# Substitutions in a minibinder against a Hymenobacter response regulator

The binder covers a largely helical surface near the N-terminus of a Hymenobacter response regulator, where exposed hydrophobic side chains lie among small polar ones, beside a loop from late in the chain. All structures and binding outcomes here are predicted, and none is measured.

Target sequence: MPKLSCIILVDDDSTTNYLNHSLLLRLEAADRLLTATNGQHALDLLHQHQPTTAAPDTLILLDVQMPVMDGYSFVETYAQLPASRHSIIVVTLTTPLPSHNITRLKQHNVAGFVHKPLTTEKVHQLLKTYFSHLEPDC

Starting binder, 79 residues: DDRVERIFRIFRPLFKRFFLSYLRNGGEDPEKRLVKFVRILLGQFLDDEPDEEFTRRLRARFRELFEELLEEFRRRRRR

Modelled complex:
Amino acid sequence: MPKLSCIILVDDDSTTNYLNHSLLLRLEAADRLLTATNGQHALDLLHQHQPTTAAPDTLILLDVQMPVMDGYSFVETYAQLPASRHSIIVVTLTTPLPSHNITRLKQHNVAGFVHKPLTTEKVHQLLKTYFSHLEPDC
Amino acid sequence: DDRVERIFRIFRPLFKRFFLSYLRNGGEDPEKRLVKFVRILLGQFLDDEPDEEFTRRLRARFRELFEELLEEFRRRRRR
């Protein structure tokens, strides 16, 4: 299973962030695990993270159903930044999104969607689906 | 039940770290936070949905731990 350079968890709920962080740490999924409680916090963290390769090495797990500043603003802003090509954005969902919201997110480079809660199996499937280019050969 | 105690023992350190930080930062509405913590933990750890009695017993077990943490937290602040 590939190990990423960075995973960023974006969710306004600290309990969700904490438990997802703990899961990813136990799975040794990335060199850096970061948490943000809103889109602006996530942008700030991403400005400080420098990619080490041209290929995508960063996973952003984003809750767009946040009540204050939703993740749509984050997605639209980040998609315009050159650094976004090093990141894969997967949206985490509690409830299904309307089809027009899905279309909007995909137009701004959202790669996929996963229902909460995040589990070992879901993490393995995400890494296999989007980061197989990082798998070690040994 | 043996299964409740096994899961509690595995995740006891994780719970302690989260809730000590929670208390240091003001700790509002601990029951609501505990209920959410257990729900997310069970969803991550178990492939199937546990019954209500299992969830209630695990929650009660973590509630006992929270009360221990709260007493220790209060004692340390009284010094």

The binder's first helix lies against target Tyr18, while its second runs from target Asp13 past Thr15 and Leu19 to Leu23. Each mutant is made from, and compared with, the baseline, meaning the best design so far. Substitutions always refer to the binder.

## Mutant 1

With Leu14Phe, Lys36Ile and Phe37Tyr, the binder is predicted to hold the target far less firmly. Binder Leu14 and Phe37 originally pack against target Tyr18 and Leu19, and binder Lys36 forms a salt bridge with target Asp13. Isoleucine cannot supply that charge, but without a reliable pose no single cause emerges.

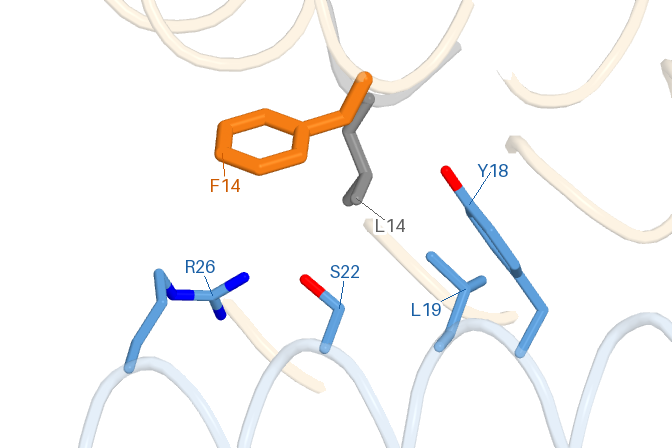
Leu14Phe overlaid on the baseline pose near target Tyr18, Leu19 and Ser22, with the old side chain gray, the new one orange and target residues blue. Dashes in these pictures mark polar contacts in a single prediction; some don't hold up in repeat predictions, and the text doesn't count them.

## Mutant 2

Carrying Leu14Ser, Phe18Met, Gly43Val and Gln44Phe, the binder greatly underperforms the baseline in prediction. Its placement becomes uncertain. Serine offers less surface to target Tyr18, methionine removes an aromatic neighbor of that ring, and phenylalanine cannot reproduce binder Gln44's hydrogen bonds to target Asn20 and the Leu19 backbone. Any of these could contribute.

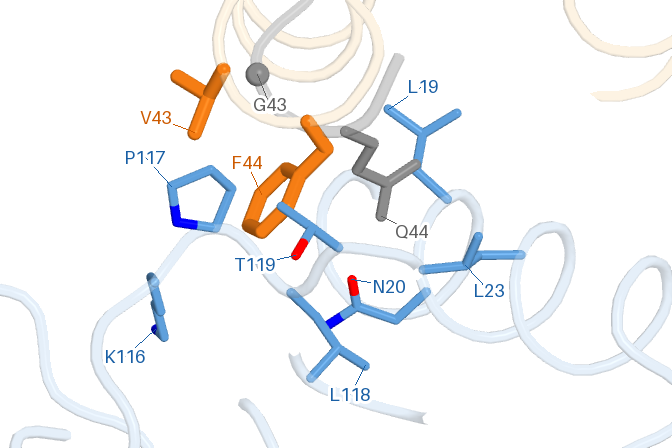
Gln44Phe and Gly43Val overlaid on the baseline pose near target Leu19, Asn20 and Pro117.

## Mutant 3

After Leu14Trp, Phe18Met, Ile40Gln and Gln44Met, the computed affinity is much lower. No dependable pose results. Binder Ile40 normally rests on target Thr15, Thr16 and Leu19, so the changes at 40 and 44 plausibly put a polar group where packing is needed and remove one where hydrogen bonds form.

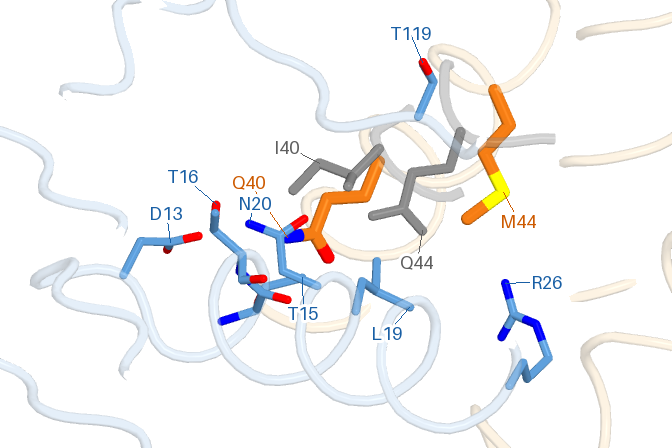
Gln44Met and Ile40Gln overlaid on the baseline pose near target Thr16, Leu19 and Asn20.

## Mutant 4

Arg17Asn appears to leave the predicted affinity higher. In the binder's first helix, the short, neutral amide hydrogen-bonds to target Tyr18, just as the long, charged arginine does. The contacts therefore do not explain the gain. This mutant becomes the baseline.

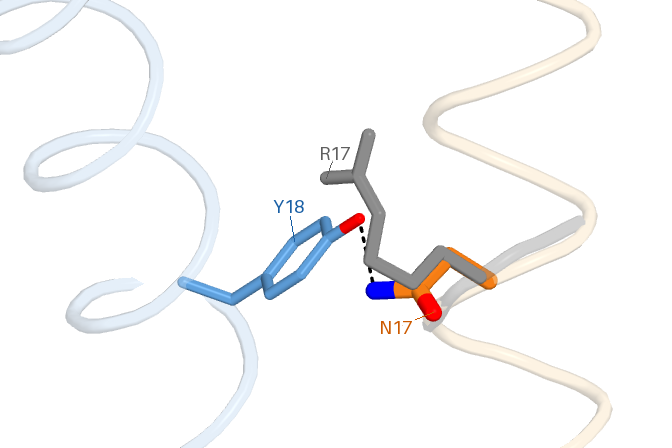
Arg17Asn beside target Tyr18.

## Mutant 5

For Phe18Leu, Ile40Phe and Leu41Thr, the prediction is a large loss of affinity. In the baseline, binder Phe18 packs on target Thr15 and Tyr18, while binder Ile40 covers target Leu19 and binder Leu41 grazes it. Reshaping all three may spoil the fit, though the mutant cannot be placed well enough to tell.

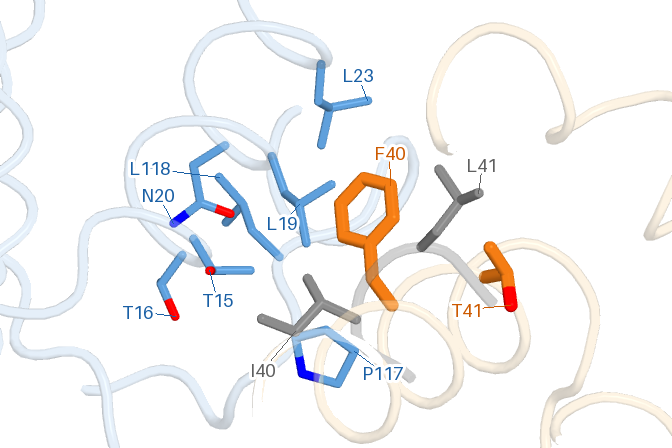
Ile40Phe and Leu41Thr near target Thr15, Thr16 and Leu19.

## Mutant 6

With Gly43Thr, the modelled binder holds the target less firmly. This second-helix glycine only brushes target Pro117 and Thr119, whereas threonine packs on Pro117. Binder Gln44 gains a hydrogen bond to the target Leu118 backbone, but binder Ile40 loses target Thr15. These exchanges do not clearly account for the decline, and glycine stays.

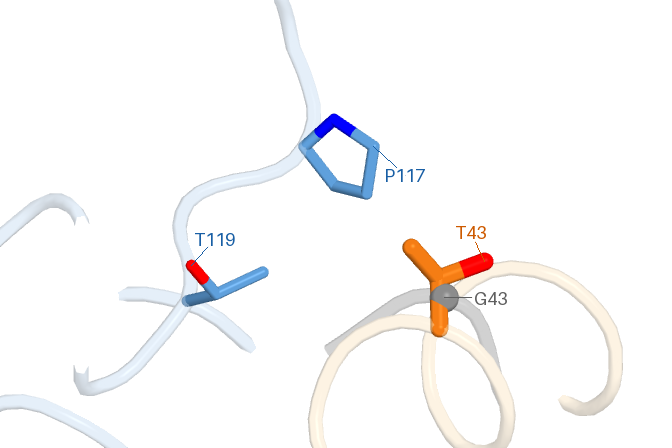
Gly43Thr beside target Pro117 and Thr119.

## Mutant 7

The combination of Leu14Phe, Phe18Leu, Arg33Gly and Gly43Trp falls far below the baseline in predicted binding. No convincing complex forms. Glycine removes binder Arg33's salt bridge to target Asp13 and hydrogen bond to Thr15, and may loosen the helix. Both binder residues packing on target Tyr18 from the first helix also change, so the cause is unresolved.

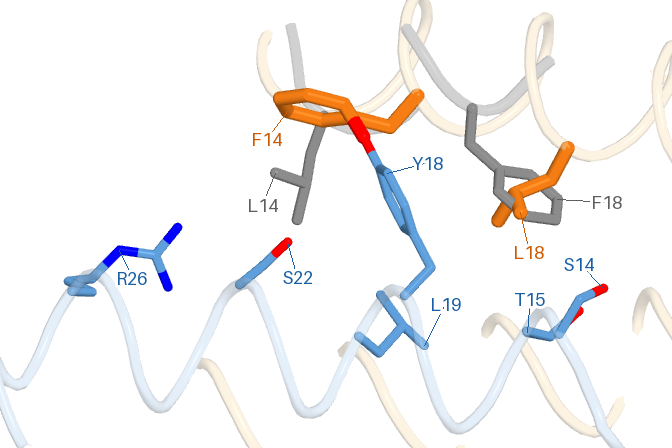
Leu14Phe and Phe18Leu near target Thr15, Tyr18 and Ser22.

## Mutant 8

After Phe18Lys, Arg33Leu, Lys36Pro and Leu41Glu, the expected affinity is much lower. The pose is unreliable. Both salt bridges to target Asp13 lose their binder partners, charges replace hydrophobic groups near target Tyr18 and Leu19, and proline may disrupt the binder's second helix.

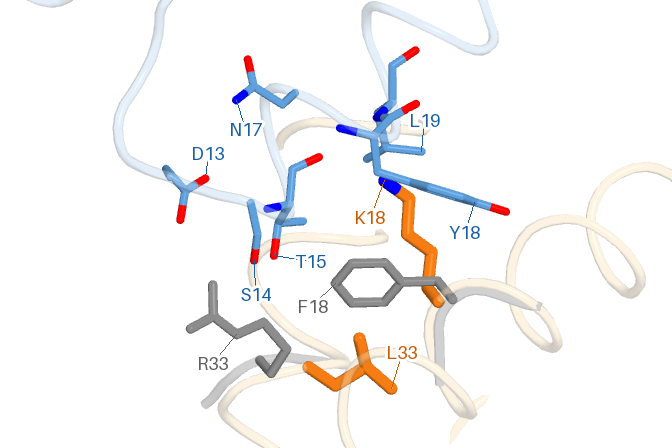
Phe18Lys and Arg33Leu overlaid on the baseline pose near target Asp13, Thr15 and Tyr18.

## Mutant 9

Together, Arg33Glu, Gly43Thr and Leu58Ser appear to raise the predicted affinity. Binder Glu33 keeps the hydrogen bond to target Thr15 but trades a salt bridge for a like charge near target Asp13. Binder Ser58, in the third helix, makes no lasting target contact.

Binder Thr43 again packs on target Pro117, and binder Gln44 reaches the target Leu118 backbone. Binder Asp47 now hydrogen-bonds to target Thr119 and the Glu121 backbone, while binder Ile40 loses target Thr15 and Thr16. The Asp47 bonds may outweigh the losses. Since Gly43Thr alone is unfavorable, the gain seems to need at least one companion substitution. All three enter the baseline.

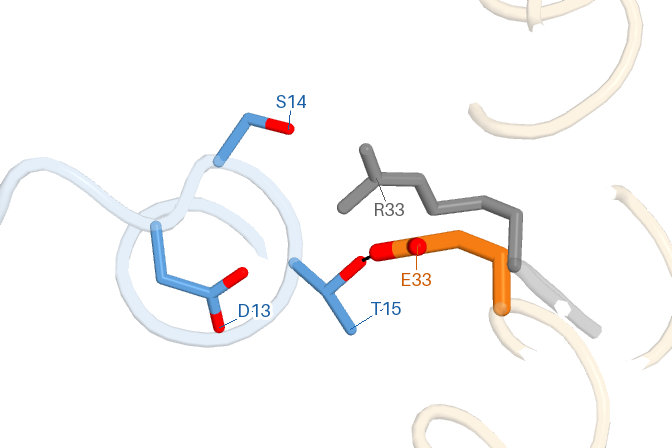
Arg33Glu beside target Asp13, Ser14 and Thr15.

## Mutant 10

For Glu33Tyr, Ile40Leu and Thr43Phe, the computation indicates a large loss of affinity. Aromatic rings replace the smaller binder residues contacting target Thr15 and Pro117, and the side chain on target Leu19 changes its branching. Crowding is possible, but no trustworthy pose is available to show it.

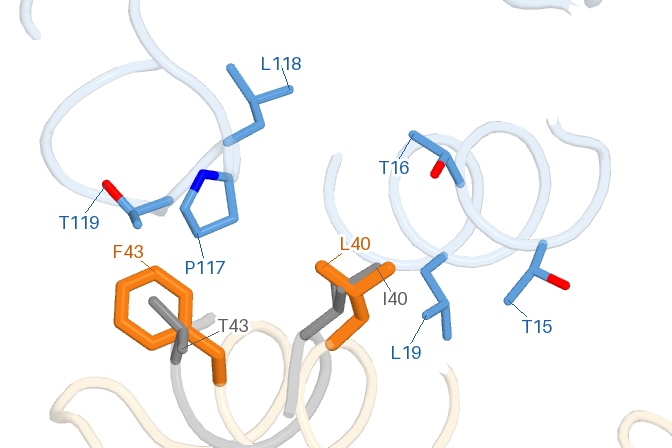
Ile40Leu and Thr43Phe near target Leu19, Pro117 and Thr119.

## Mutant 11

With Gln44Leu, the binder is predicted to grip the target far less firmly. Leucine retains packing on target Leu19 and Leu23 and adds Pro117 and Leu118, while binder Phe45 gains target Leu23. However, glutamine's hydrogen bonds to target Asn20 and the Leu118 backbone disappear, as do binder Asp47's to target Thr119 and Glu121. Extra hydrophobic contact apparently cannot replace this polar network, and glutamine stays.

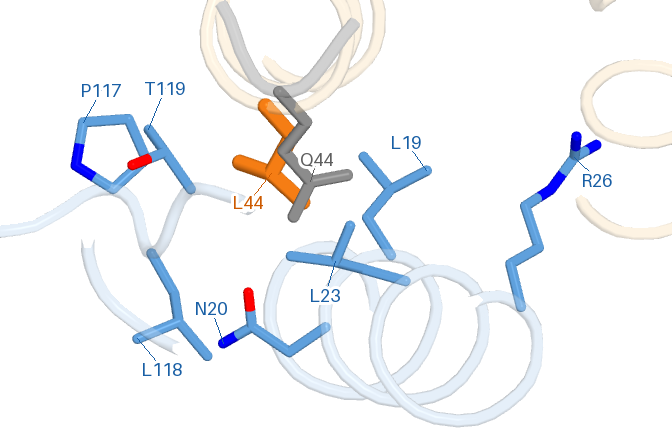
Gln44Leu among target Leu19, Asn20, Leu23 and Leu118.

## Mutant 12

The Phe37Ala binder greatly underperforms the baseline in prediction. The phenyl ring, on the second helix, packs against target Thr15, Tyr18 and Leu19, whereas alanine only skims Thr15 and Leu19. This isolated change suggests that a large side chain is needed to fill the center of the interface.

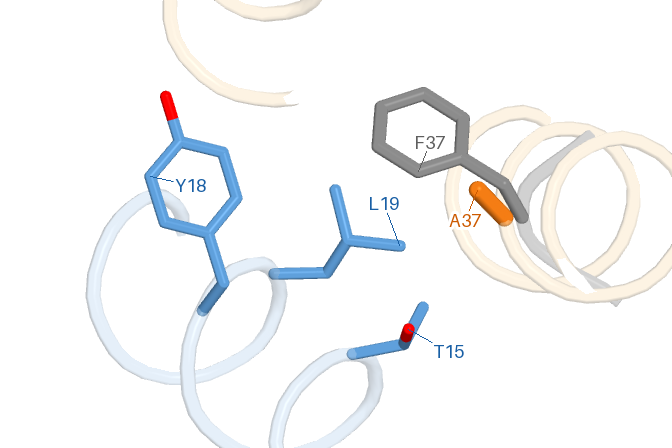
Phe37Ala facing target Thr15, Tyr18 and Leu19.

## Mutant 13

After Leu14Ala, Phe18Asn and Ile40Gln, the modelled affinity is much lower. The binder has no well-defined placement. All three substitutions shrink or polarize side chains that cover target Tyr18 or Leu19, so lost hydrophobic packing is a reasonable inference.

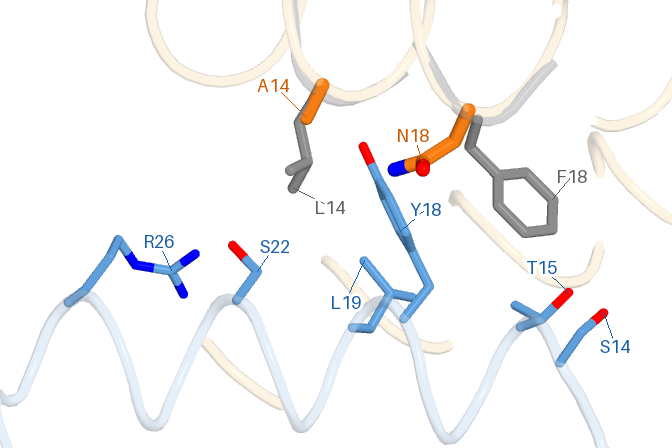
Phe18Asn and Leu14Ala overlaid on the baseline pose near target Thr15, Tyr18 and Ser22.

## Mutant 14

Phe11Ser, Leu14Lys, Glu33Met and Gln44Val appear to leave the predicted affinity far lower. The pose is again uncertain. Binder Phe11 only grazes target Arg26, but lysine brings a charge to the packing site on target Tyr18, and methionine and valine give up hydrogen-bonding groups facing target Thr15 and Asn20. Their effects cannot be separated.

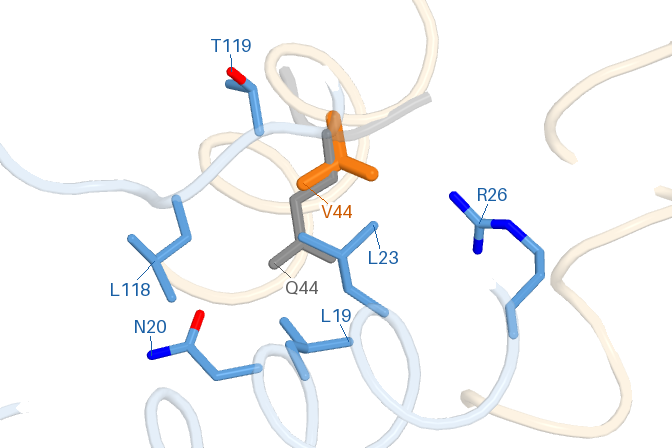
Gln44Val near target Leu19, Asn20 and Leu23.

## Mutant 15

For Phe18Trp, Ser21Gln, Val35Arg and Phe37Tyr, the prediction is a gain in affinity. Binder Trp18 keeps the packing on target Thr15 and Tyr18, loses that on Ser14, and adds a hydrogen bond to Thr15 and another, from its backbone, to Tyr18. Binder Gln21 reaches target Tyr18, which serine does not steadily do. Binder Tyr37 preserves phenylalanine's contacts, and position 35 stays clear of the target.

Elsewhere, binder Asn25 hydrogen-bonds to target Ser14, and binder Ile40 regains target Thr16. Fuller enclosure of target Thr15 and Tyr18 may explain the gain, although no substitution is isolated. Phe37Tyr, also present in mutant 1, is tolerated in this setting. All four join the baseline.

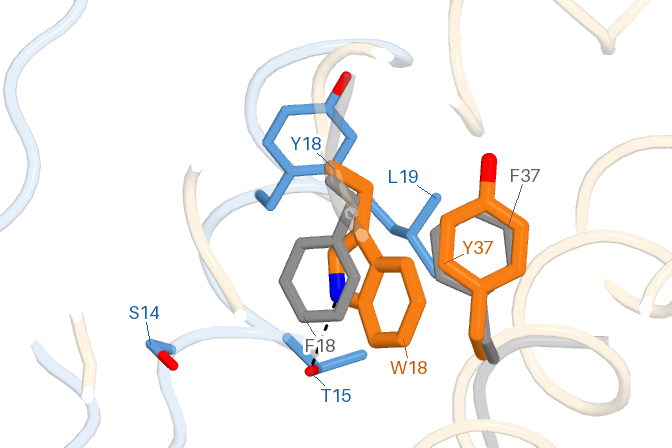
Phe37Tyr and Phe18Trp against target Thr15, Tyr18 and Leu19.

## Mutant 16

With Gln44Arg, the binder is expected to hold the target far less firmly. No credible pose remains. Binder Gln44 hydrogen-bonds to target Asn20 and the backbones of Leu19 and Leu118. Arginine is longer and charged, and its side chain donates hydrogen bonds without accepting them, so polarity alone seems insufficient here. Glutamine is retained.

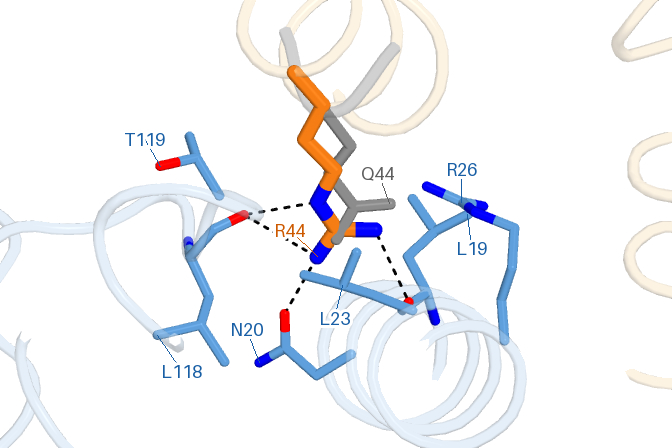
Gln44Arg near target Leu19, Asn20 and Leu118.

## What this target wants from a binder

The best design is mutant 15, predicted to bind far better than the start, with a confidently modelled interface. It carries Arg17Asn, Phe18Trp, Ser21Gln, Arg33Glu, Val35Arg, Phe37Tyr, Gly43Thr and Leu58Ser.

Final sequence: DDRVERIFRIFRPLFKNWFLQYLRNGGEDPEKELRKYVRILLTQFLDDEPDEEFTRRSRARFRELFEELLEEFRRRRRR

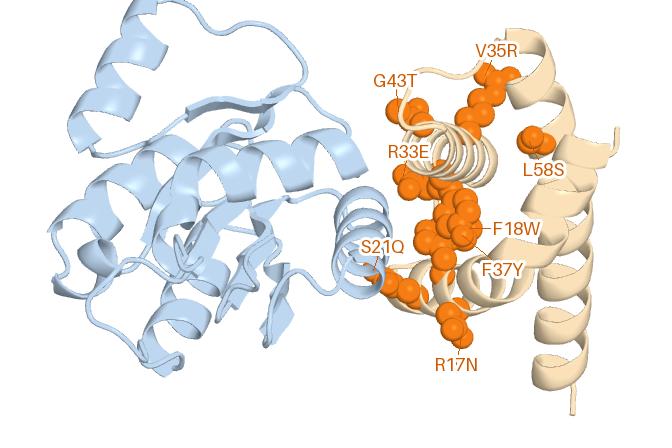
The final complex, with the target pale blue, the binder pale orange and side chains that differ from the start as orange spheres.

The predictions favor hydrophobic and aromatic cover over target Thr15, Tyr18 and Leu19. The binder supplies this with a ring at 37 (phenylalanine or tyrosine), another at 18 (tryptophan in the best design), and aliphatic Leu14 and Ile40. Only position 37 is tested alone among these.

They also favor a neutral amide at binder position 44, where glutamine links target Asn20 and the Leu118 loop. Around this core, the best design pairs binder Lys36 with target Asp13, Asn25 with target Ser14, Glu33 with target Thr15, Thr43 with target Pro117, and Asp47 with target Thr119 and Glu121.

The clearest changes to avoid, by prediction, are truncating binder position 37 and placing leucine or arginine at 44. Changing several core packing residues at once is also generally disfavored, and added contacts alone do not guarantee a predicted gain.